The surface covered by the binder lay on a glutaredoxin-like protein from Lichtheimia, where loops and adjoining helices brought together small polar side chains, exposed hydrophobic groups and charges of both signs. The binder was a 63-residue minibinder. All structures and effects on binding described here came from a computational model, and none was measured in a laboratory.

Target sequence: MASRAITLTLFSSSTCSLCTTAKDAILKVQKHYPFQLSVVDIHKPECPKEFADKYIFDIPVVHLNDQFLTQHRVKEDKLLDALKKYAATGVVNKIPS

Starting binder sequence: GIINVYIDMYYPEDDDDDIIEAVFKFPSDDDDGRREAERFADRAERVLKKKYPDRKIEITIES

Predicted complex (target, then binder):
Amino acid sequence: MASRAITLTLFSSSTCSLCTTAKDAILKVQKHYPFQLSVVDIHKPECPKEFADKYIFDIPVVHLNDQFLTQHRVKEDKLLDALKKYAATGVVNKIPS
Amino acid sequence: GIINVYIDMYYPEDDDDDIIEAVFKFPSDDDDGRREAERFADRAERVLKKKYPDRKIEITIES
């Protein structure tokens, strides 16, 4: 069986304290679980306007393969659990924040 | 779009309290920057109160 490729997208800002904490948590999980991480600054033109407008008051926001996963805070154990469930089922289970 | 303001949001963990803190940082400290900061803060308060009607919203403007 082929494994499912995982990309996490972190919608973020350089001045966002919770975003820094969330990124650190994601990077710690990445040391022990394979996935790609894409960090998108909502203040830069590379961020789609739809997401910049939608998430401006909710960052950090994390998408798993372009689907909403969680917002505001990232807890390592809950992130790891969601990644394992996605790998097993192909279903993104939103994490309550 | 062009965003001239940086936002640092603070949401309560679990059920600590009902206060959402928003710190808005603006790159300019001149009169135009201050007026823009105030307009943005007013808009943010309206949006946040609509989205979180049962929460207290505290807004701080920094330059």

On the target, the site included the stretch from T15 to L18, a helix end and loop bearing I56, F57 and D58, and the segment from Q71 to R73. Each variant was made from, and compared with, the best design so far, called the baseline. The first baseline was the starting design, which could not be placed on the target with confidence.

The change from D to Y at position 8, in the binder's first strand, was predicted to be neutral, and the baseline was kept. Neither the small acid nor the large aromatic ring gave a reliable placement, so there were no contacts to compare.

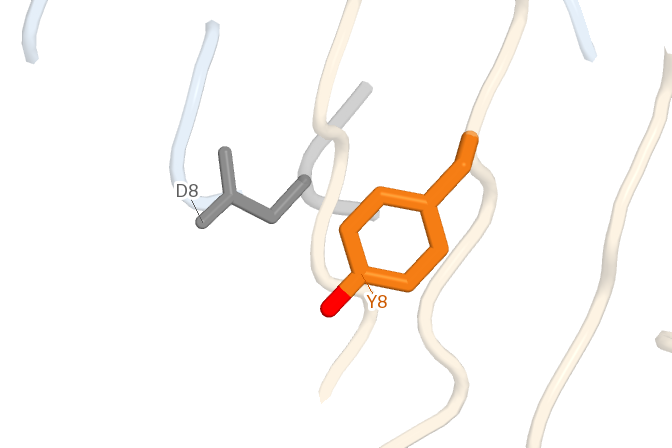
D to Y at position 8, with the old binder laid onto the new pose, the old side chain gray and the new one orange; target residues, blue in close-ups, were here too distant to draw. Throughout, dashed lines are the polar contacts of just the one model drawn; the text goes by what most predictions agree on, which may be fewer bonds.

Changing I to K at position 7, in the same strand, reduced predicted binding. A branched hydrocarbon gave way to a flexible, charged side chain, but the binder's position was uncertain before and after, and contacts could not explain the result.

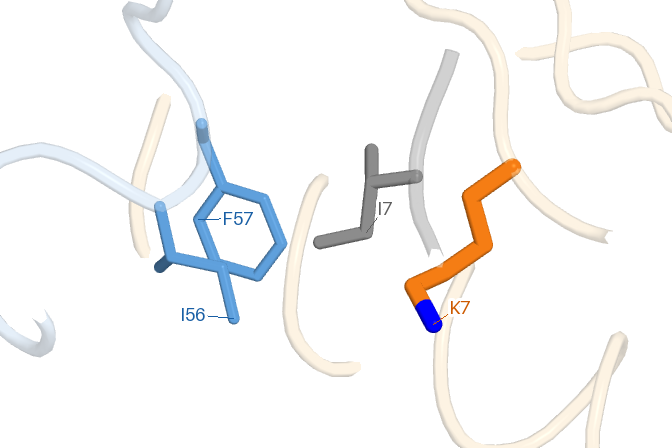
I to K at position 7, with target I56 and F57.

A variant with M changed to L at position 9 was a poorer predicted binder. This strand residue stayed hydrophobic while becoming shorter and branched. Neither complex was defined well enough to show why that mattered.

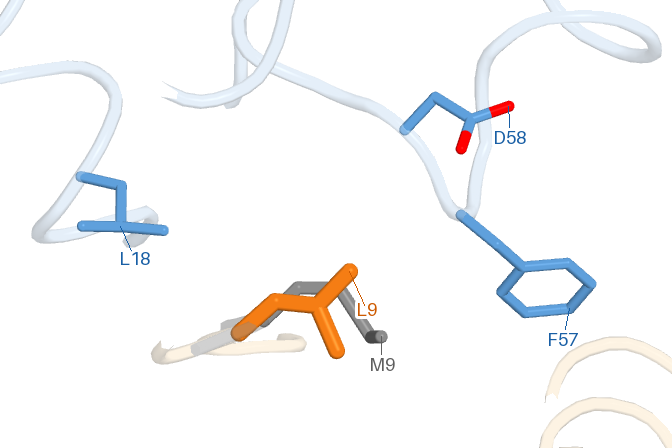
M to L at position 9, with target L18, F57 and D58.

With Y changed to V at position 10, the modelled interface improved, and this variant became the baseline. The binder now took a defined position, in which V10, on the first strand, only grazed target S17, L18 and R73. Such light contact suggested that the benefit lay in removing a bulky ring, or in valine's preference for strands, more than in new packing.

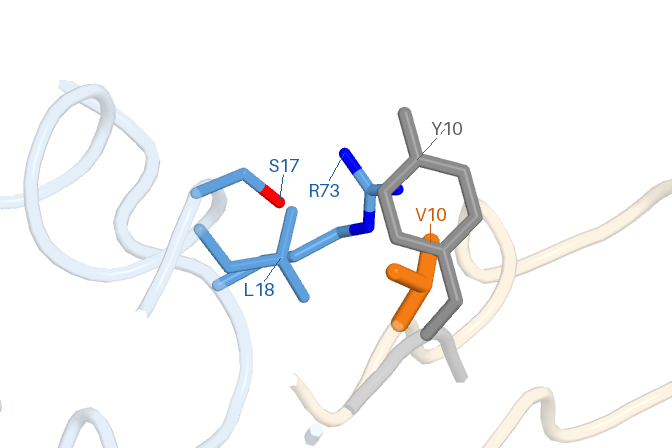
Y to V at position 10, with target S17, L18 and R73.

For L to F at position 48, in the binder's helix, the predicted effect was strongly negative. L48 had rested against target F57, whereas the variant had no dependable placement. Although aromatic rings can pack well together, the larger, rigid side chain may not have fitted the space that leucine filled.

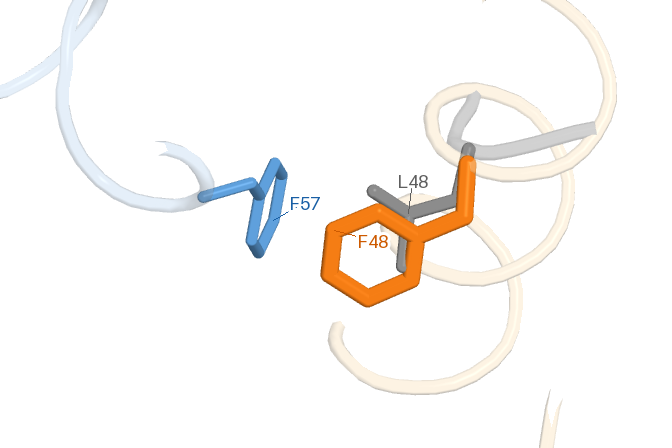
L to F at position 48, with target F57.

The change from D to Y at position 8, now made alongside V10, was predicted to be deleterious. D8 had lain against target T15, C16 and S17 and hydrogen-bonded to the backbone and side chain of S17. With tyrosine, the placement became uncertain. The same change had probably been neutral earlier because the starting design had no settled interface to lose.

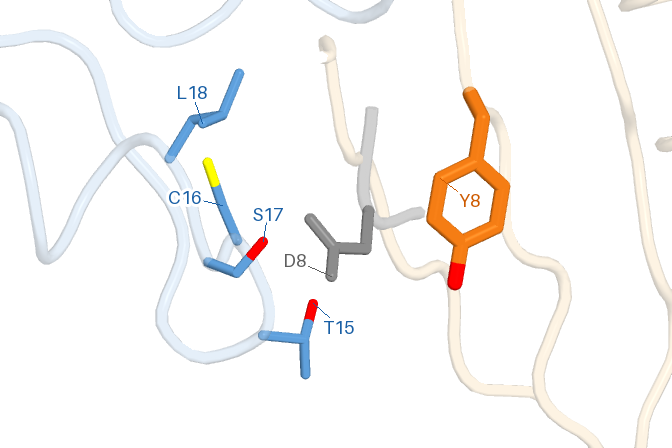
D to Y at position 8, laid onto the baseline pose, with target T15, C16, S17 and L18.

Changing P to G at position 12, in the loop after the first strand, lowered predicted binding. The backbone of P12 had hydrogen-bonded to target R73, and the variant lacked a clear position. Glycine can offer the same backbone carbonyl, so proline's contribution may have been to restrain the loop and orient that group.

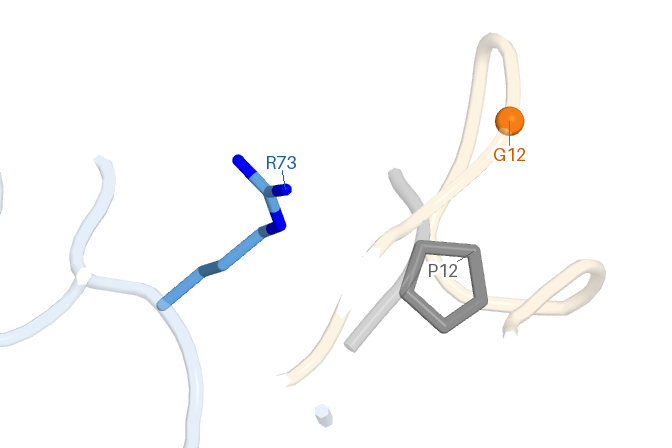
P to G at position 12, laid onto the baseline pose, with target R73.

One variant combined P to R at position 12, E to A at position 13 and K to H at position 51, and it was a much poorer predicted binder. In the baseline, target R73 had met the backbone of binder P12 and formed a salt bridge with E13 in the same loop, while K51 in the binder's helix had paired with target D58. No reliable complex remained. Losing these charge pairs and adding a positive charge near R73 were plausible causes, but their effects could not be separated.

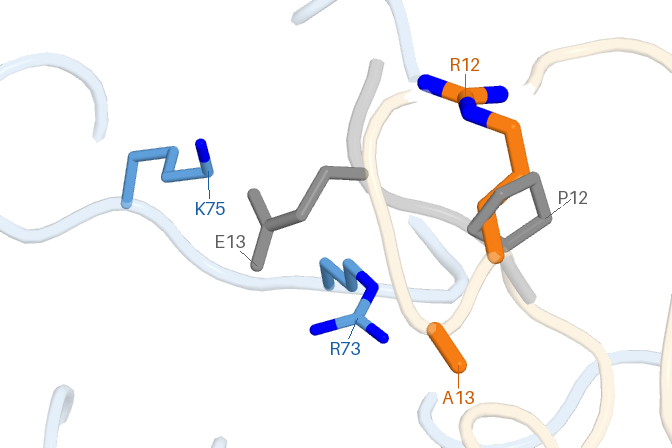
E to A at position 13 and P to R at position 12, laid onto the baseline pose, with target R73 and K75.

When D was changed to V at position 8, the modelled interface deteriorated. The contacts with target T15, C16 and S17 gave way to an uncertain placement. Valine suits a strand, but its side chain cannot accept hydrogen bonds, which suggested that tyrosine's bulk had not been the only difficulty at this position.

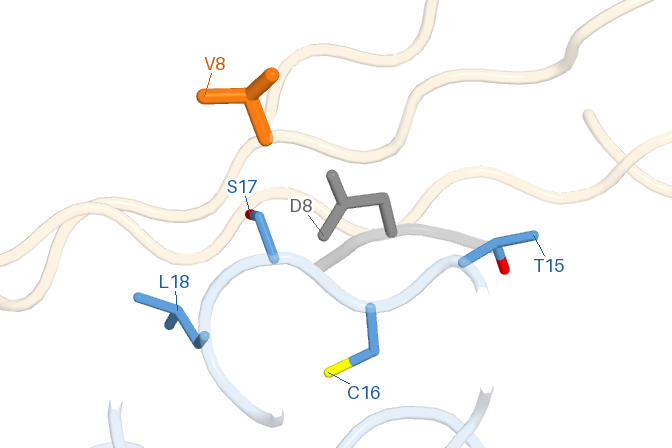
D to V at position 8, laid onto the baseline pose, with target T15, C16, S17 and L18.

The predicted effect of D to Q at position 8 was negative. Glutamine can form hydrogen bonds, yet it is longer than aspartate and uncharged, and the binder no longer settled against target S17. Taken together, the tyrosine, valine and glutamine variants implied that the backbone and hydroxyl of S17 were best matched by a short carboxylate.

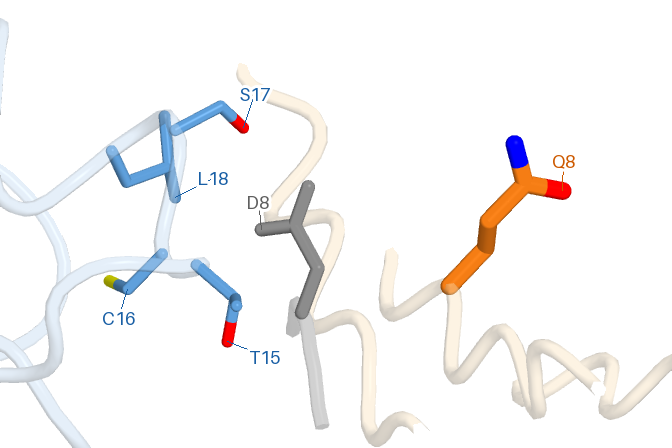
D to Q at position 8, laid onto the baseline pose, with target T15, C16, S17 and L18.

Changing Y to K at position 11 was predicted to be highly deleterious. From its loop, Y11 had packed against target L18 and H72, hydrogen-bonded to D58 and the backbone of F57, and used its own backbone to bond to R73. The variant could not be positioned reliably. Lysine might in principle pair with D58, but it presumably could not replace a ring and hydroxyl that linked several parts of the site.

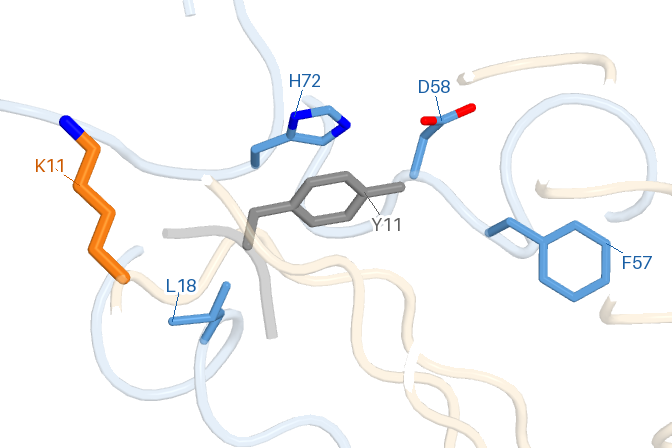
Y to K at position 11, laid onto the baseline pose, with target L18, F57, D58 and H72.

With K changed to E at position 51, predicted binding was greatly reduced. K51 had formed a salt bridge from the helix to target D58, and reversing its charge left the complex ill defined. Loss of that pairing, perhaps compounded by repulsion between the acids, was the likely reason.

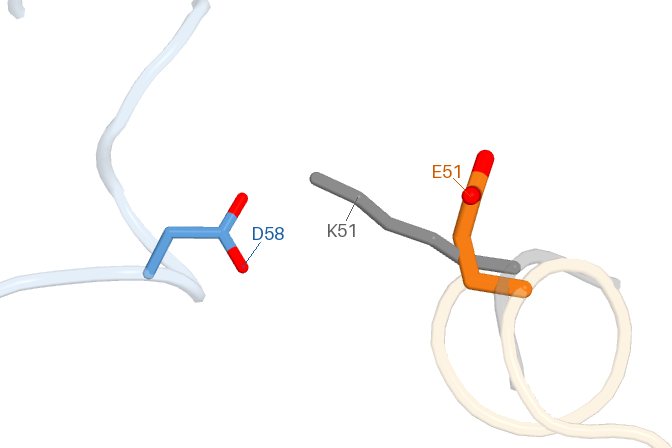
K to E at position 51, laid onto the baseline pose, with target D58.

The change from M to L at position 9, repeated with V10 present, gave a far poorer predicted binder. M9 had packed against target F57, and with leucine the binder's placement was doubtful. Methionine's slender, flexible chain may have fitted around the ring in a way that a branched one could not.

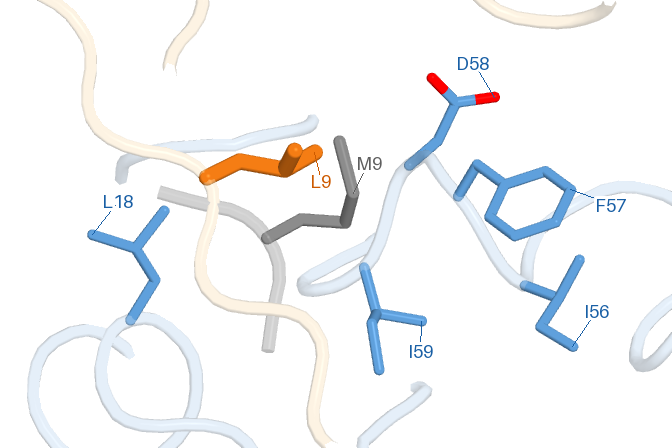
M to L at position 9, with target L18, I56, F57, D58 and I59.

After a change from K to R at position 51, the modelled interface deteriorated sharply. The positive charge was preserved, yet the arrangement containing the salt bridge to target D58 was no longer predicted with confidence. Charge alone therefore seemed insufficient, and the reach or shape of lysine probably mattered as well.

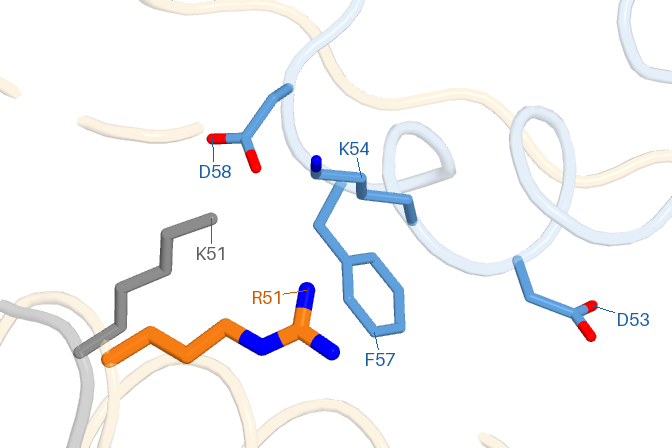
K to R at position 51, laid onto the baseline pose, with target D53, K54, F57 and D58.

Together, Y to H at position 11, K to M at position 51 and Y to F at position 52 had a strongly negative predicted effect. Each original residue had made a polar contact with target D58, and the loop tyrosines had also engaged H72, Y11 by packing and Y52 by hydrogen bonding. The variant had no trustworthy placement. Depriving D58 of its partners offered an explanation, although no single change could be held responsible.

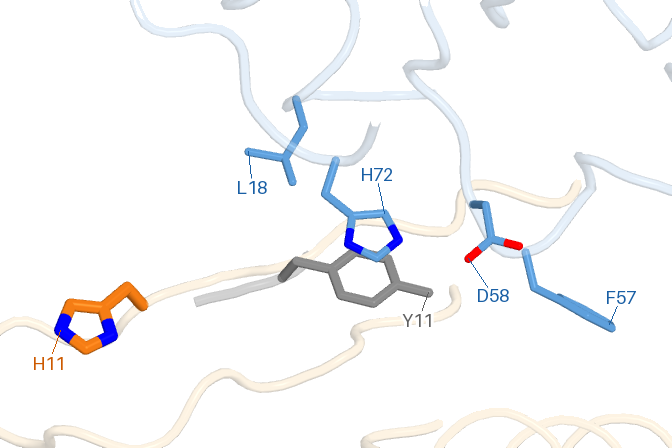
Y to H at position 11, laid onto the baseline pose, with target L18, F57, D58 and H72.

Changing A to G at position 22, in the second strand, was predicted to be highly beneficial, and G22 joined V10 in the new baseline. Neither alanine nor glycine touched the target consistently, but packing shifted elsewhere. Binder F24 and R43 gained contact with target F57, and binder F40 with target I56. Packing was lost between binder Y6 and target H43, binder Y11 and target L18, and binder V47 and target F57. Removing a methyl group may have let the second strand and helix settle more closely around the target's hydrophobic patch.

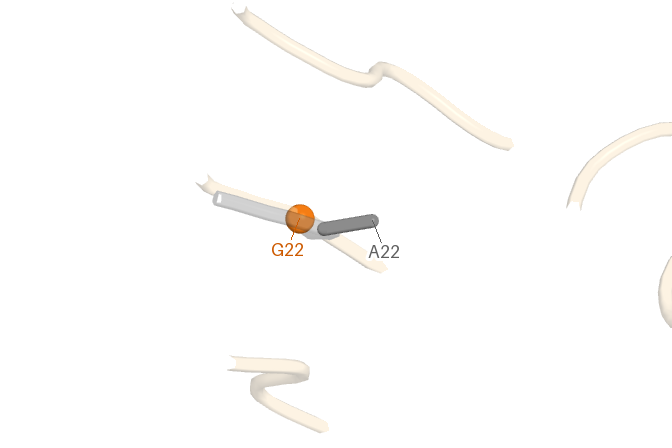
A to G at position 22, with no target residue near enough to draw.

A variant with I changed to P at position 7 showed much weaker predicted binding. I7 had packed against target I56 and F57 and made a backbone hydrogen bond to T15, whereas P7 kept no lasting contact. Binder D8 also lost its packing against target T15, and V10 against L18, although binder V47 regained F57. Proline lacks a backbone NH and fits poorly in strands, so it probably disturbed its neighbours as well as removing isoleucine's own contacts.

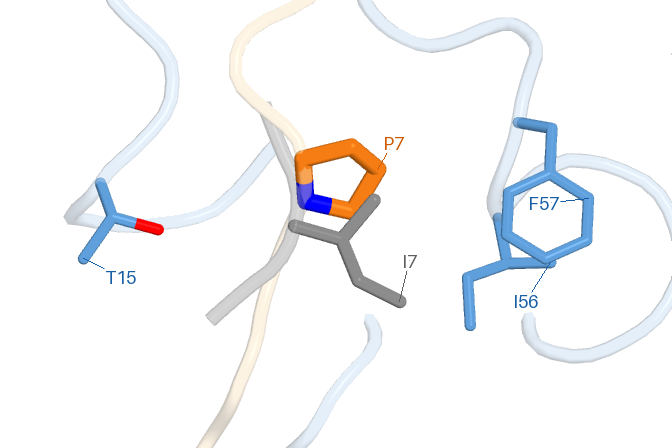
I to P at position 7, with target T15, I56 and F57.

The combination of I to T at position 19, S to K at position 28 and R to Y at position 55 improved predicted binding and was carried forward. Position 19 lay in the second strand and the others in loops, and none made persistent contact with the target before or after. Elsewhere, binder Y52 gained hydrogen bonds to target D58, Q71 and H72, of which those to D58 and H72 had also appeared in an earlier baseline. An indirect adjustment of the Y52 loop was plausible, but it could not be assigned to any one change.

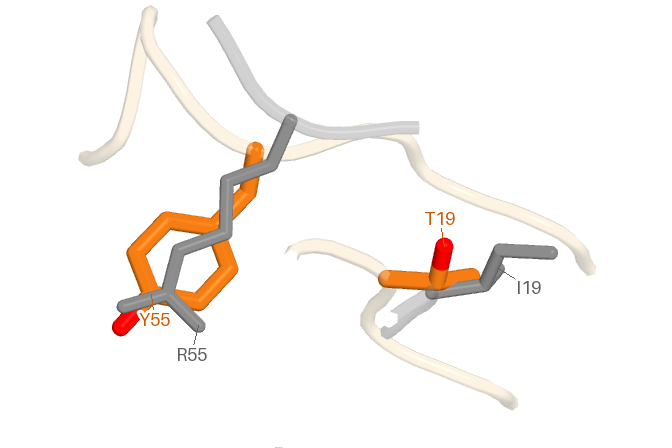
I to T at position 19 and R to Y at position 55, with no target residue near enough to draw.

That variant was the best design overall. It carried V10, T19, G22, K28 and Y55, had a confidently modelled interface, and was a far better predicted binder than the starting design.

Final binder sequence: GIINVYIDMVYPEDDDDDTIEGVFKFPKDDDDGRREAERFADRAERVLKKKYPDYKIEITIES

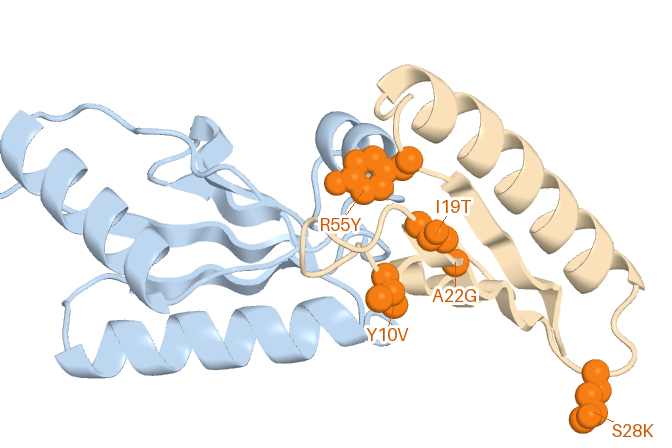
The whole final complex, with the target pale blue, the binder pale orange and the side chains that differed from the start as orange spheres.

For this target, the predictions favored a binder that surrounded F57 with closely fitted, mostly hydrophobic side chains. Binder I7, M9, F24, F40, R43, A44 and L48 supplied that packing, with I7 and F40 also covering target I56. Along the first strand, they favored an I7 backbone able to bond to target T15, a short acid at position 8 for S17, and a compact valine rather than tyrosine at position 10 beside L18. Around target D58 and Q71 to R73, the preferred arrangement had tyrosine at position 11 and lysine at position 51, supported by proline at position 12 and by E13 and Y52, although these last two were never changed alone.

The predictions disfavored proline or lysine at position 7, uncharged replacements at position 8, glycine at position 12, lysine at position 11 and charge reversal opposite target D58. Even conservative changes at positions 9, 48 and 51 were costly. The predicted gains came from keeping those contact residues while reducing bulk at position 10 and altering positions away from direct contact, most clearly with glycine at position 22.